Student: The target is the transcription regulator PadR N-terminal domain-containing protein from Gammaproteobacteria.

Target sequence: MSDTEPHLKKFQKELSTGTVSLVLLAVLAQSGEPLYGYQIAKRLEQTGDPLLGGKQSALYPVLRNLSAAGLADSHVEPSVSGPPRRYYRITPLGRRVLAEWRTSWDTTRQSVDAVLEGQLR

Starting nanobody sequence: EVQLVESGGGLVQPGGSLTLSCAASGFSFGVNLMAWYRQAPGKKRELVAGVFVTGSTIYMDSVKGRFTISRDNAKNSVYLQMNSLRAEDTAVYYCAAASMFAANLLYWGQGTLVTVSS

The two are predicted to dock like this:
Amino acid sequence: MSDTEPHLKKFQKELSTGTVSLVLLAVLAQSGEPLYGYQIAKRLEQTGDPLLGGKQSALYPVLRNLSAAGLADSHVEPSVSGPPRRYYRITPLGRRVLAEWRTSWDTTRQSVDAVLEGQLR
Amino acid sequence: EVQLVESGGGLVQPGGSLTLSCAASGFSFGVNLMAWYRQAPGKKRELVAGVFVTGSTIYMDSVKGRFTISRDNAKNSVYLQMNSLRAEDTAVYYCAAASMFAANLLYWGQGTLVTVSS
């Protein structure tokens, strides 16, 4: 194991943790219908997004926090073939917050990129 | 450690005014939203007013024109000026901070009770 691998893994985990709320809220906003955890995880896998190494159980604390803030709503539906499913959808407040978060992300991304490139400017 | 400390609640007559204050400390990342939520007995906690990192504000419809949210960057504090208070404004008011980069999405204060009654 190289001396850099533990640092890279830590960086990747922290980045994923720090962006998962943004990504989940965006997935809900892009959907025309409420989604349950499996469907959310599947959509993230289909994008090839490495931020979400895709365990359904890792998403639920984030979804609960979004709901507590009023950014997402949920409801429970019975399932014929398994346990009841909790479906999530973005709220009007969530859409406003997502727009602000996208702007904040764009500024952060551009600032980080400028520092990384500005050593040559 | 993150701390949000509210003050300014109390008993007020209909038509009266109150100012709520919240002092925030301990944040290591930018806070994307600082806000006031309220919760009346038997009801869900709801957003009352917020100020985003961009400077834009949001208000619930029933408080527009009566409540004003403001921020003092030097004191790292937010305020809610509540005018023309009504009985329906009676609730526990919570200061909140939201950051998409923090392990906890949302941090809450302890709450301050506002009672609007004759």
């Amino acid at each position: 194991m190289s001396d850099t691998e533990p640092h890279l893994k830590k960086f990747q985990k922290e980045l994923s943790t720090g962006t998962v709320s943004l990504v989940l809220l965006a997935v809900l906003a892009q959907s025309g219908e409420p989604l349950y955890g499996y469907q959310i995880a599947k959509r993230l896998e289909q994008t090839g997004d490495p931020l979400l190494g895709g365990k359904q159980s890792a998403l639920y604390p984030v979804l609960r926090n979004l709901s507590a803030a009023g950014l997402a709503d949920s409801h429970v539906e019975p399932s014929v073939s398994g346990p009841p499913r909790r479906y999530y959808r973005i709220t009007p407040l969530g859409r406003r917050v997502l727009a602000e978060w996208r702007t904040s992300w764009d500024t952060t991304r551009q600032s980080v990129d400028a520092v990384l490139e500005g050593q040559l400017r | 450690e993150v701390q949000l400390v509210e003050s300014g609640g109390g008993l007020v007559q209909p038509g009266g005014s109150l100012t709520l204050s919240c002092a925030a400390s301990g944040f290591s990342f930018g806070v994307n939203l600082m806000a006031w939520y309220r919760q009346a007995p038997g009801k869900k906690r709801e957003l009352v007013a917020g100020v985003f990192v961009t400077g834009s504000t949001i208000y619930m419809d029933s408080v527009k024109g009566r409540f004003t949210i403001s921020r003092d960057n030097a004191k790292n504090s937010v305020y809610l000026q509540m005018n023309s208070l009504r009985a329906e404004d009676t609730a526990v008011y919570y200061c909140a901070a939201a950051s998409m980069f923090a392990a906890n999405l949302l941090y809450w204060g302890q709450g301050t009770l506002v009672t609007v009654s004759s």

Tutor: The structures and binding outcomes we discuss all come from computational prediction, not from measurement.

Student: Numbering sequentially along each chain, is F52K in the binder expected to enhance or reduce affinity?

Tutor: It is expected to reduce it. F52, in the CDR2 loop, rests against the target's V97 and E100. Lysine might seem a natural partner for that glutamate, but the variant cannot be placed reliably on the target. Losing the broad, nonpolar ring probably costs more than a charge can repay. The starting sequence remains the working design.

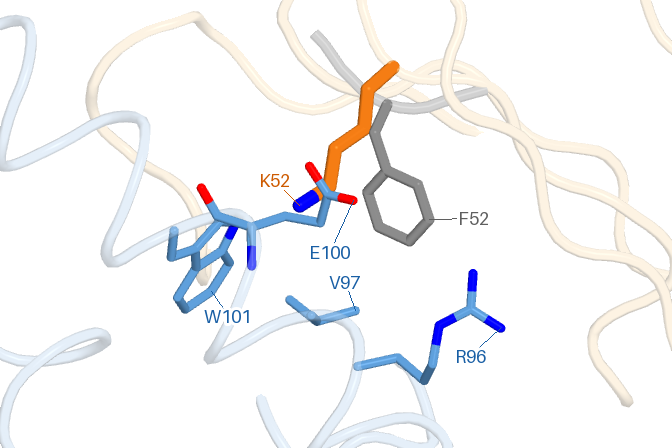
F52K laid onto the earlier design's pose, with the old side chain gray, the new one orange, and target residues R96, V97, E100 and W101 blue. In every panel, a dashed line is a polar contact in that particular model; the text follows the consensus of the predictions, so the two can differ.

Student: Does M100F lose or gain affinity relative to the working design?

Tutor: It is predicted to lose affinity. M100, in CDR3, lies against the target's L22, W101, S104 and W105. With phenylalanine, the binding arrangement is uncertain. Both residues are hydrophobic, so the difficulty may be fitting a wide, rigid ring into this space. We keep methionine.

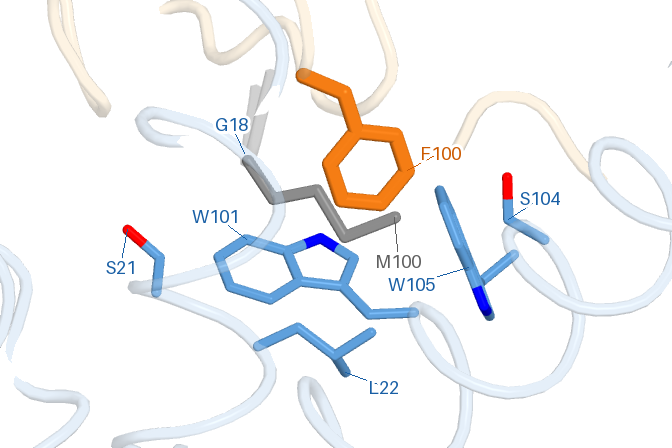
M100F with target residues L22, W101, S104 and W105.

Student: If we introduce T54S, should we expect the binder to improve?

Tutor: No, expect no meaningful change. T54 in CDR2 hydrogen-bonds to the target's E100 and also leans against it. Serine gives up the methyl group and the packing but retains the hydroxyl and the bond, suggesting that the methyl adds little. The working design keeps threonine.

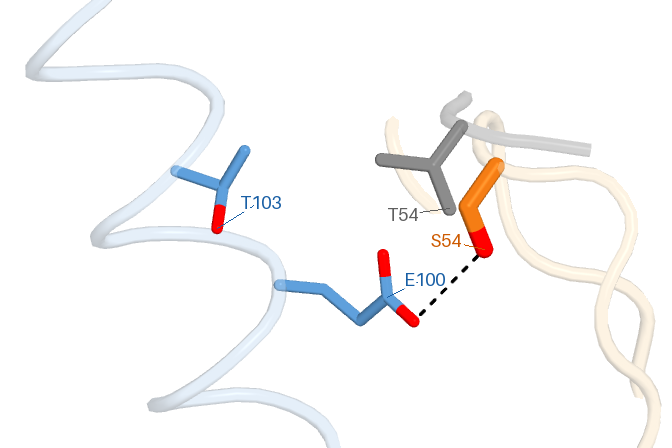
T54S with target residues E100 and T103.

Student: Is V31N expected to increase affinity for the target?

Tutor: No change is expected. V31 in CDR1 has no consistent contact with the target, which may be why a polar replacement makes little difference. The variant's placement is uncertain, though, so I cannot say what asparagine touches. Valine stays.

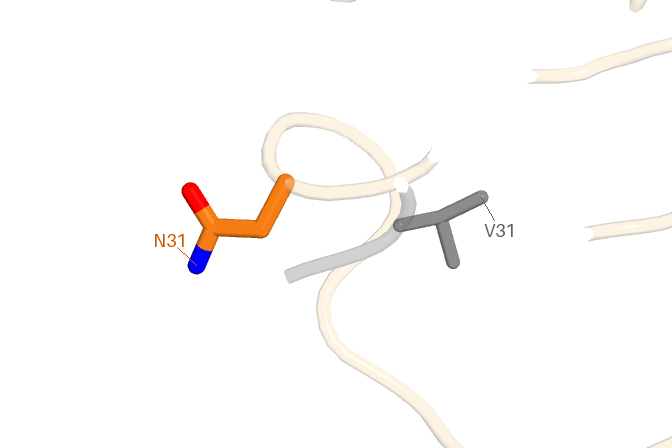
V31N, with no target residue close enough to be drawn.

Student: Should F52L enhance affinity or reduce it?

Tutor: A reduction is predicted. Leucine preserves the hydrophobic character of the side chain facing the target's V97 and E100, yet no dependable binding geometry emerges. I infer that the ring's size or flatness matters as well. We keep F52.

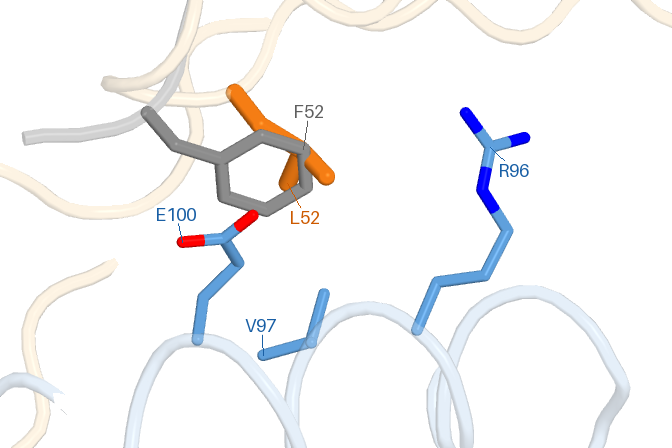
F52L with target residues R96, V97 and E100.

Student: Does the L105F variant lose or gain affinity?

Tutor: It gains predicted affinity. L105 in CDR3 contacts the target's N65, L66 and W101. Phenylalanine holds on to those and also reaches S21 and V62. Nearby, the binder's N104 gains a hydrogen bond to target N65, and the binder's L106 settles against that same residue. The larger ring seems to fill space that leucine leaves open, perhaps helping to seat the loop. L105F enters the working design.

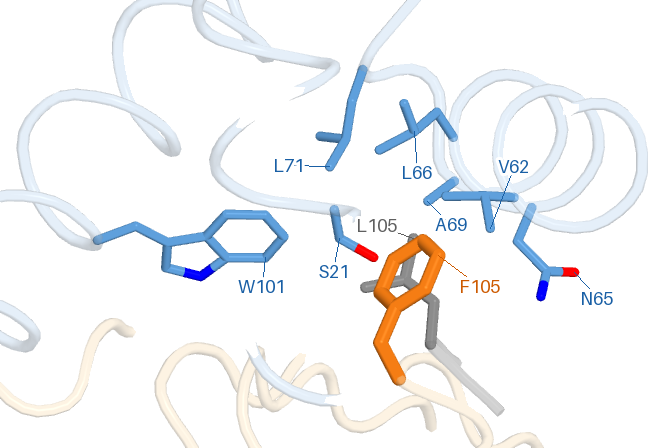
L105F with target residues S21, V62, N65, L66 and W101.

Student: If the next step introduces A98L, should we expect improvement?

Tutor: Yes, a large improvement is expected. A98 in CDR3 only grazes the target's W101, whereas leucine extends far enough to nestle against it. Tryptophan offers a broad, mostly nonpolar surface, and covering more of it plausibly closes a gap and displaces water. The working design now carries A98L+L105F.

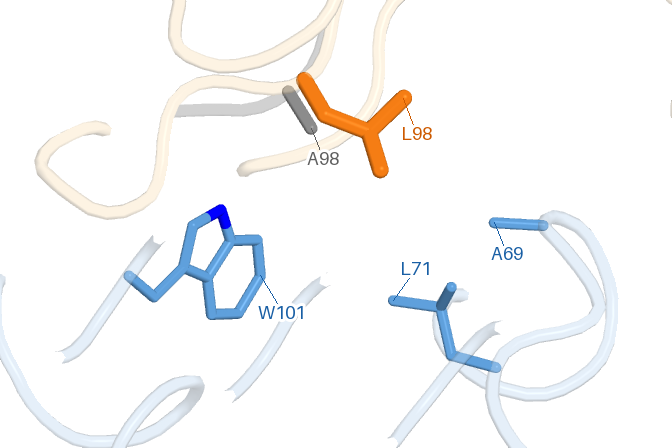
A98L with target residues A69, L71 and W101.

Student: Is F52D expected to increase affinity?

Tutor: No, a large decrease is expected. In the working design, F52 lies across the target's R96, V97 and E100. The aspartate variant has no trustworthy modelled position. A short, charged side chain probably cannot cover that surface, and any attraction to R96 may be offset by repulsion from E100. The substitution is dropped.

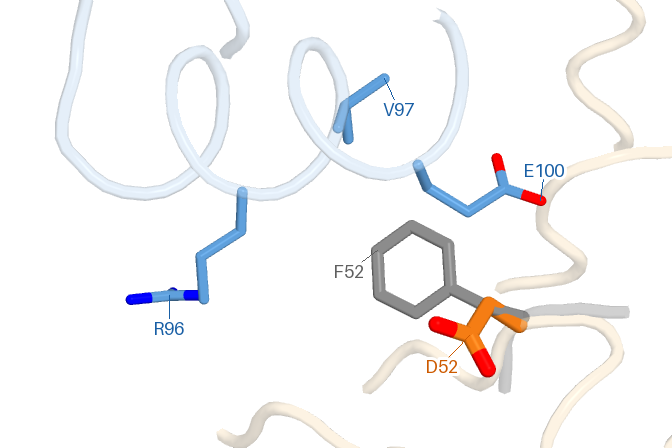
F52D with target residues R96, V97 and E100.

Student: Would F52I be affinity-enhancing or affinity-reducing?

Tutor: It is expected to be strongly reducing. The prediction does not settle on how this variant sits, so its contacts are unknown. Isoleucine is nonpolar, but it branches near the backbone and presumably cannot reproduce the flat face that phenylalanine presents to the target's R96, V97 and E100. F52 stays.

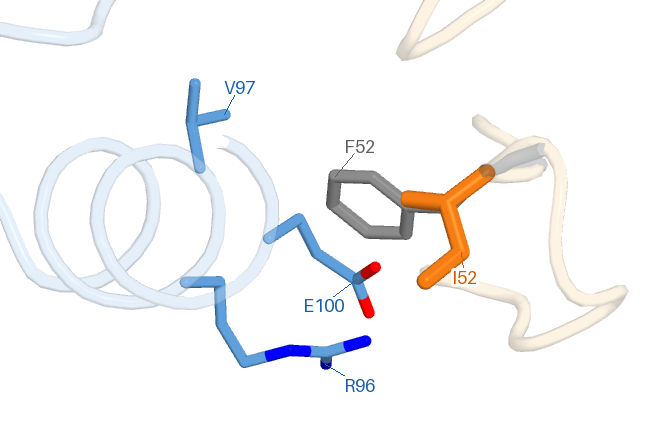
F52I laid onto the earlier design's pose, with target residues R96, V97 and E100.

Student: Does M100P lose or gain affinity against the working design?

Tutor: It is predicted to gain. The binder's M100 now touches the target's W101, S104 and W105. Proline touches only W101, while the neighboring binder residue F101 picks up a contact with target S104. Proline's own contacts do not explain the gain. Its ring restricts the backbone, so it may hold CDR3 in a shape that suits the target. We carry A98L+M100P+L105F forward.

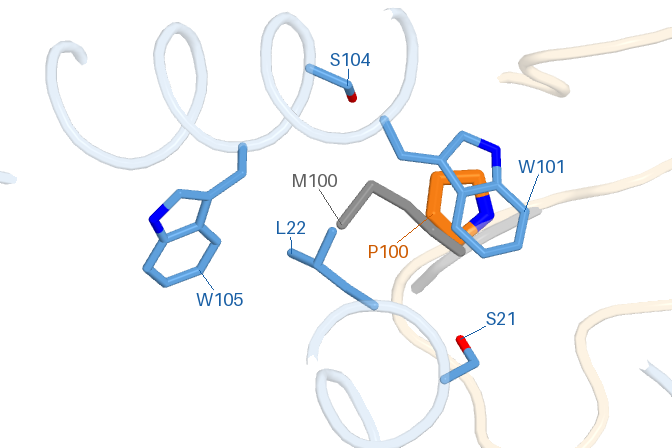
M100P with target residues W101, S104 and W105.

Student: If we introduce P100I, should the binder improve?

Tutor: No, expect a decline. Isoleucine keeps proline's contact with target W101 and adds L22, and the binder's F101 reaches target T108. Meanwhile, the binder's N32 trades its hydrogen bond to target W101 for one to target S104. That trade, or the loss of proline's backbone restraint, may outweigh the extra packing, but this step cannot separate the two. Proline stays.

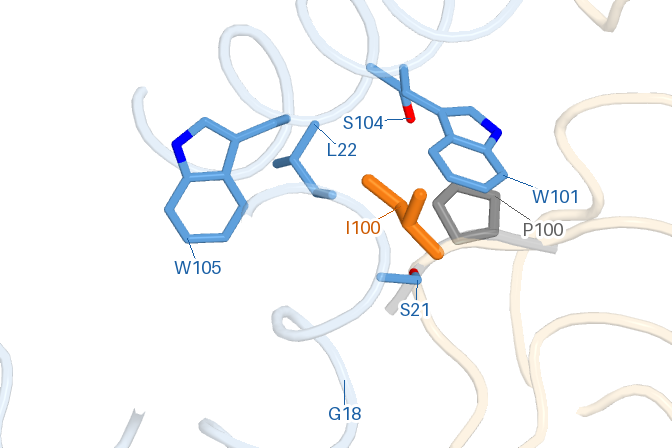
P100I with target residues L22, W101, S104 and W105.

Student: Is N104Q expected to raise affinity?

Tutor: No, it is expected to stay about level. In the current working design, N104 in CDR3 only brushes the target's N65, and the longer glutamine finds no lasting partner. There seems to be little to lose here, and nothing new is gained. We keep asparagine.

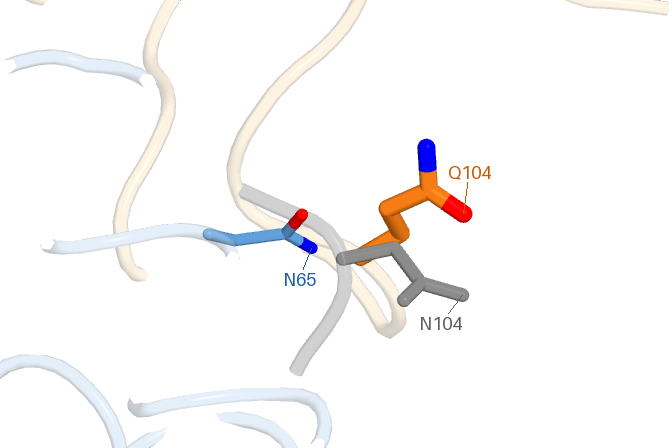
N104Q with target residue N65.

Student: Is S56Y expected to enhance or reduce affinity?

Tutor: It is expected to reduce it. S56 in CDR2 hydrogen-bonds to the target's R96. Tyrosine lies against that arginine instead, and the bond between binder T54 and target E100 also disappears. The bulky ring may shift the loop, giving up polar contacts for packing that does not compensate. Serine stays.

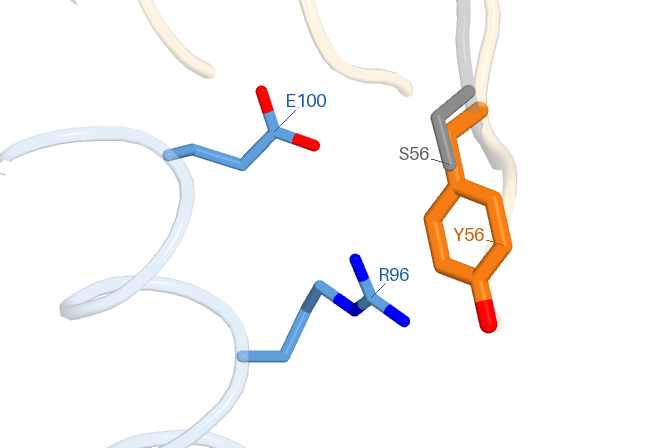
S56Y with target residues R96 and E100.

Student: Does S56K lose or gain affinity?

Tutor: Neither, according to the prediction. Serine's hydrogen bond to target R96 gives way to a salt bridge between lysine and target E100. This looks like an even exchange of polar interactions. Salt bridges often add little overall, because both charges are already well served by water. The working design is unchanged.

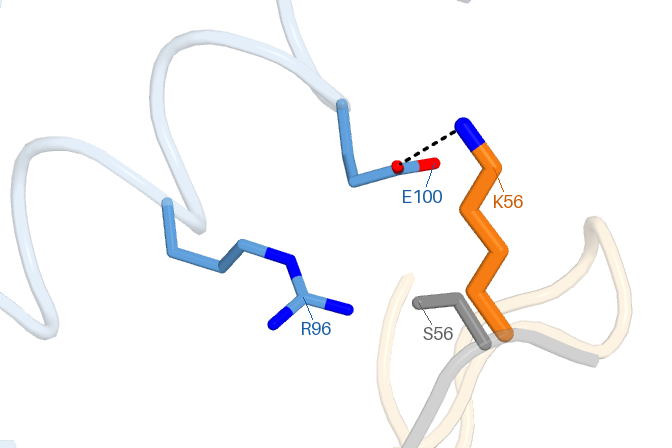
S56K with target residues R96 and E100.

Student: With A103K, should we expect a better binder?

Tutor: No, expect much the same affinity. A103 in CDR3 makes only glancing contact with the target's T17, and lysine lies more fully against it. The cost of restraining a long, flexible side chain may cancel that benefit. We keep alanine.

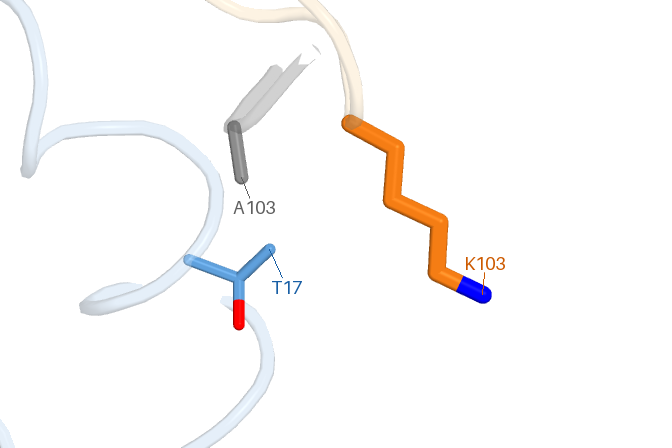
A103K, with the old binder laid onto the new pose and target residue T17 drawn.

Student: Is F52I expected to increase affinity now that the working design includes P100?

Tutor: No, a large decrease is expected again. Phenylalanine still covers the target's R96, V97 and E100, and the isoleucine variant again cannot be positioned with confidence. The proline in CDR3 apparently does not make up for losing the ring in CDR2, so F52 is retained.

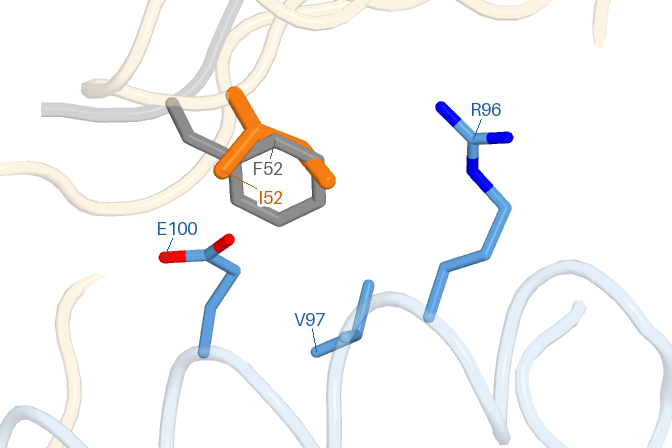
F52I with target residues R96, V97 and E100.

Student: Which design comes out best overall?

Tutor: The one carrying A98L+M100P+L105F, all in CDR3. It is predicted to bind far better than the starting nanobody, and its interface is modelled with confidence.

Final sequence: EVQLVESGGGLVQPGGSLTLSCAASGFSFGVNLMAWYRQAPGKKRELVAGVFVTGSTIYMDSVKGRFTISRDNAKNSVYLQMNSLRAEDTAVYYCAALSPFAANFLYWGQGTLVTVSS

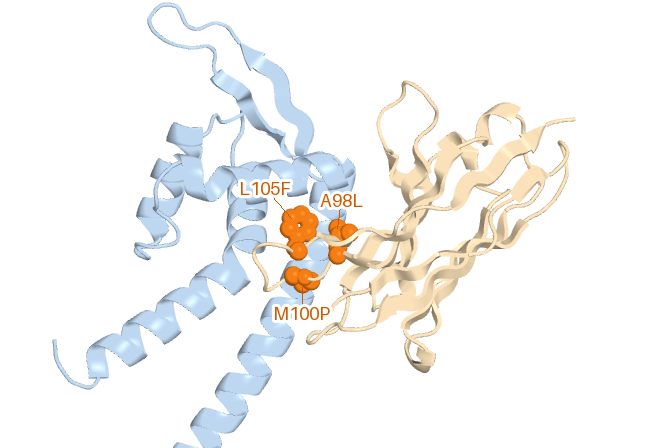
The whole final complex, with the target pale blue, the binder pale orange, and the side chains of A98L+M100P+L105F as orange spheres.

Student: What does this target want from a binder?

Tutor: The predictions favor well-fitted nonpolar side chains around the target's W101. Leucine at binder position 98 brings the largest predicted gain, and in the final design it touches target W101 and L71. Phenylalanine at 105 spans target S21, N65, L66 and W101. At 100, proline is preferred, possibly for its effect on loop shape.

In CDR2, they favor phenylalanine at 52 against the target's R96, V97 and E100, flanked by polar side chains. Threonine or serine serves at 54, and serine or lysine at 56.

Other binder residues support the modelled interface, although no substitution tests them. N32 hydrogen-bonds to target W101, and F101 contacts target S104 and W105. L106 meets target N65 and A69, and I58 meets target R96. From the framework, Y37 bonds to the backbone of target A69, and L47 rests on target L93.

The substitutions at binder positions 31, 103 and 104 make little difference. The predictions argue against charged or branched aliphatic replacements at 52, phenylalanine or isoleucine at 100, and tyrosine at 56. They favor added bulk where there appears to be room beside the target's W101, with the surrounding hydrogen bonds left intact.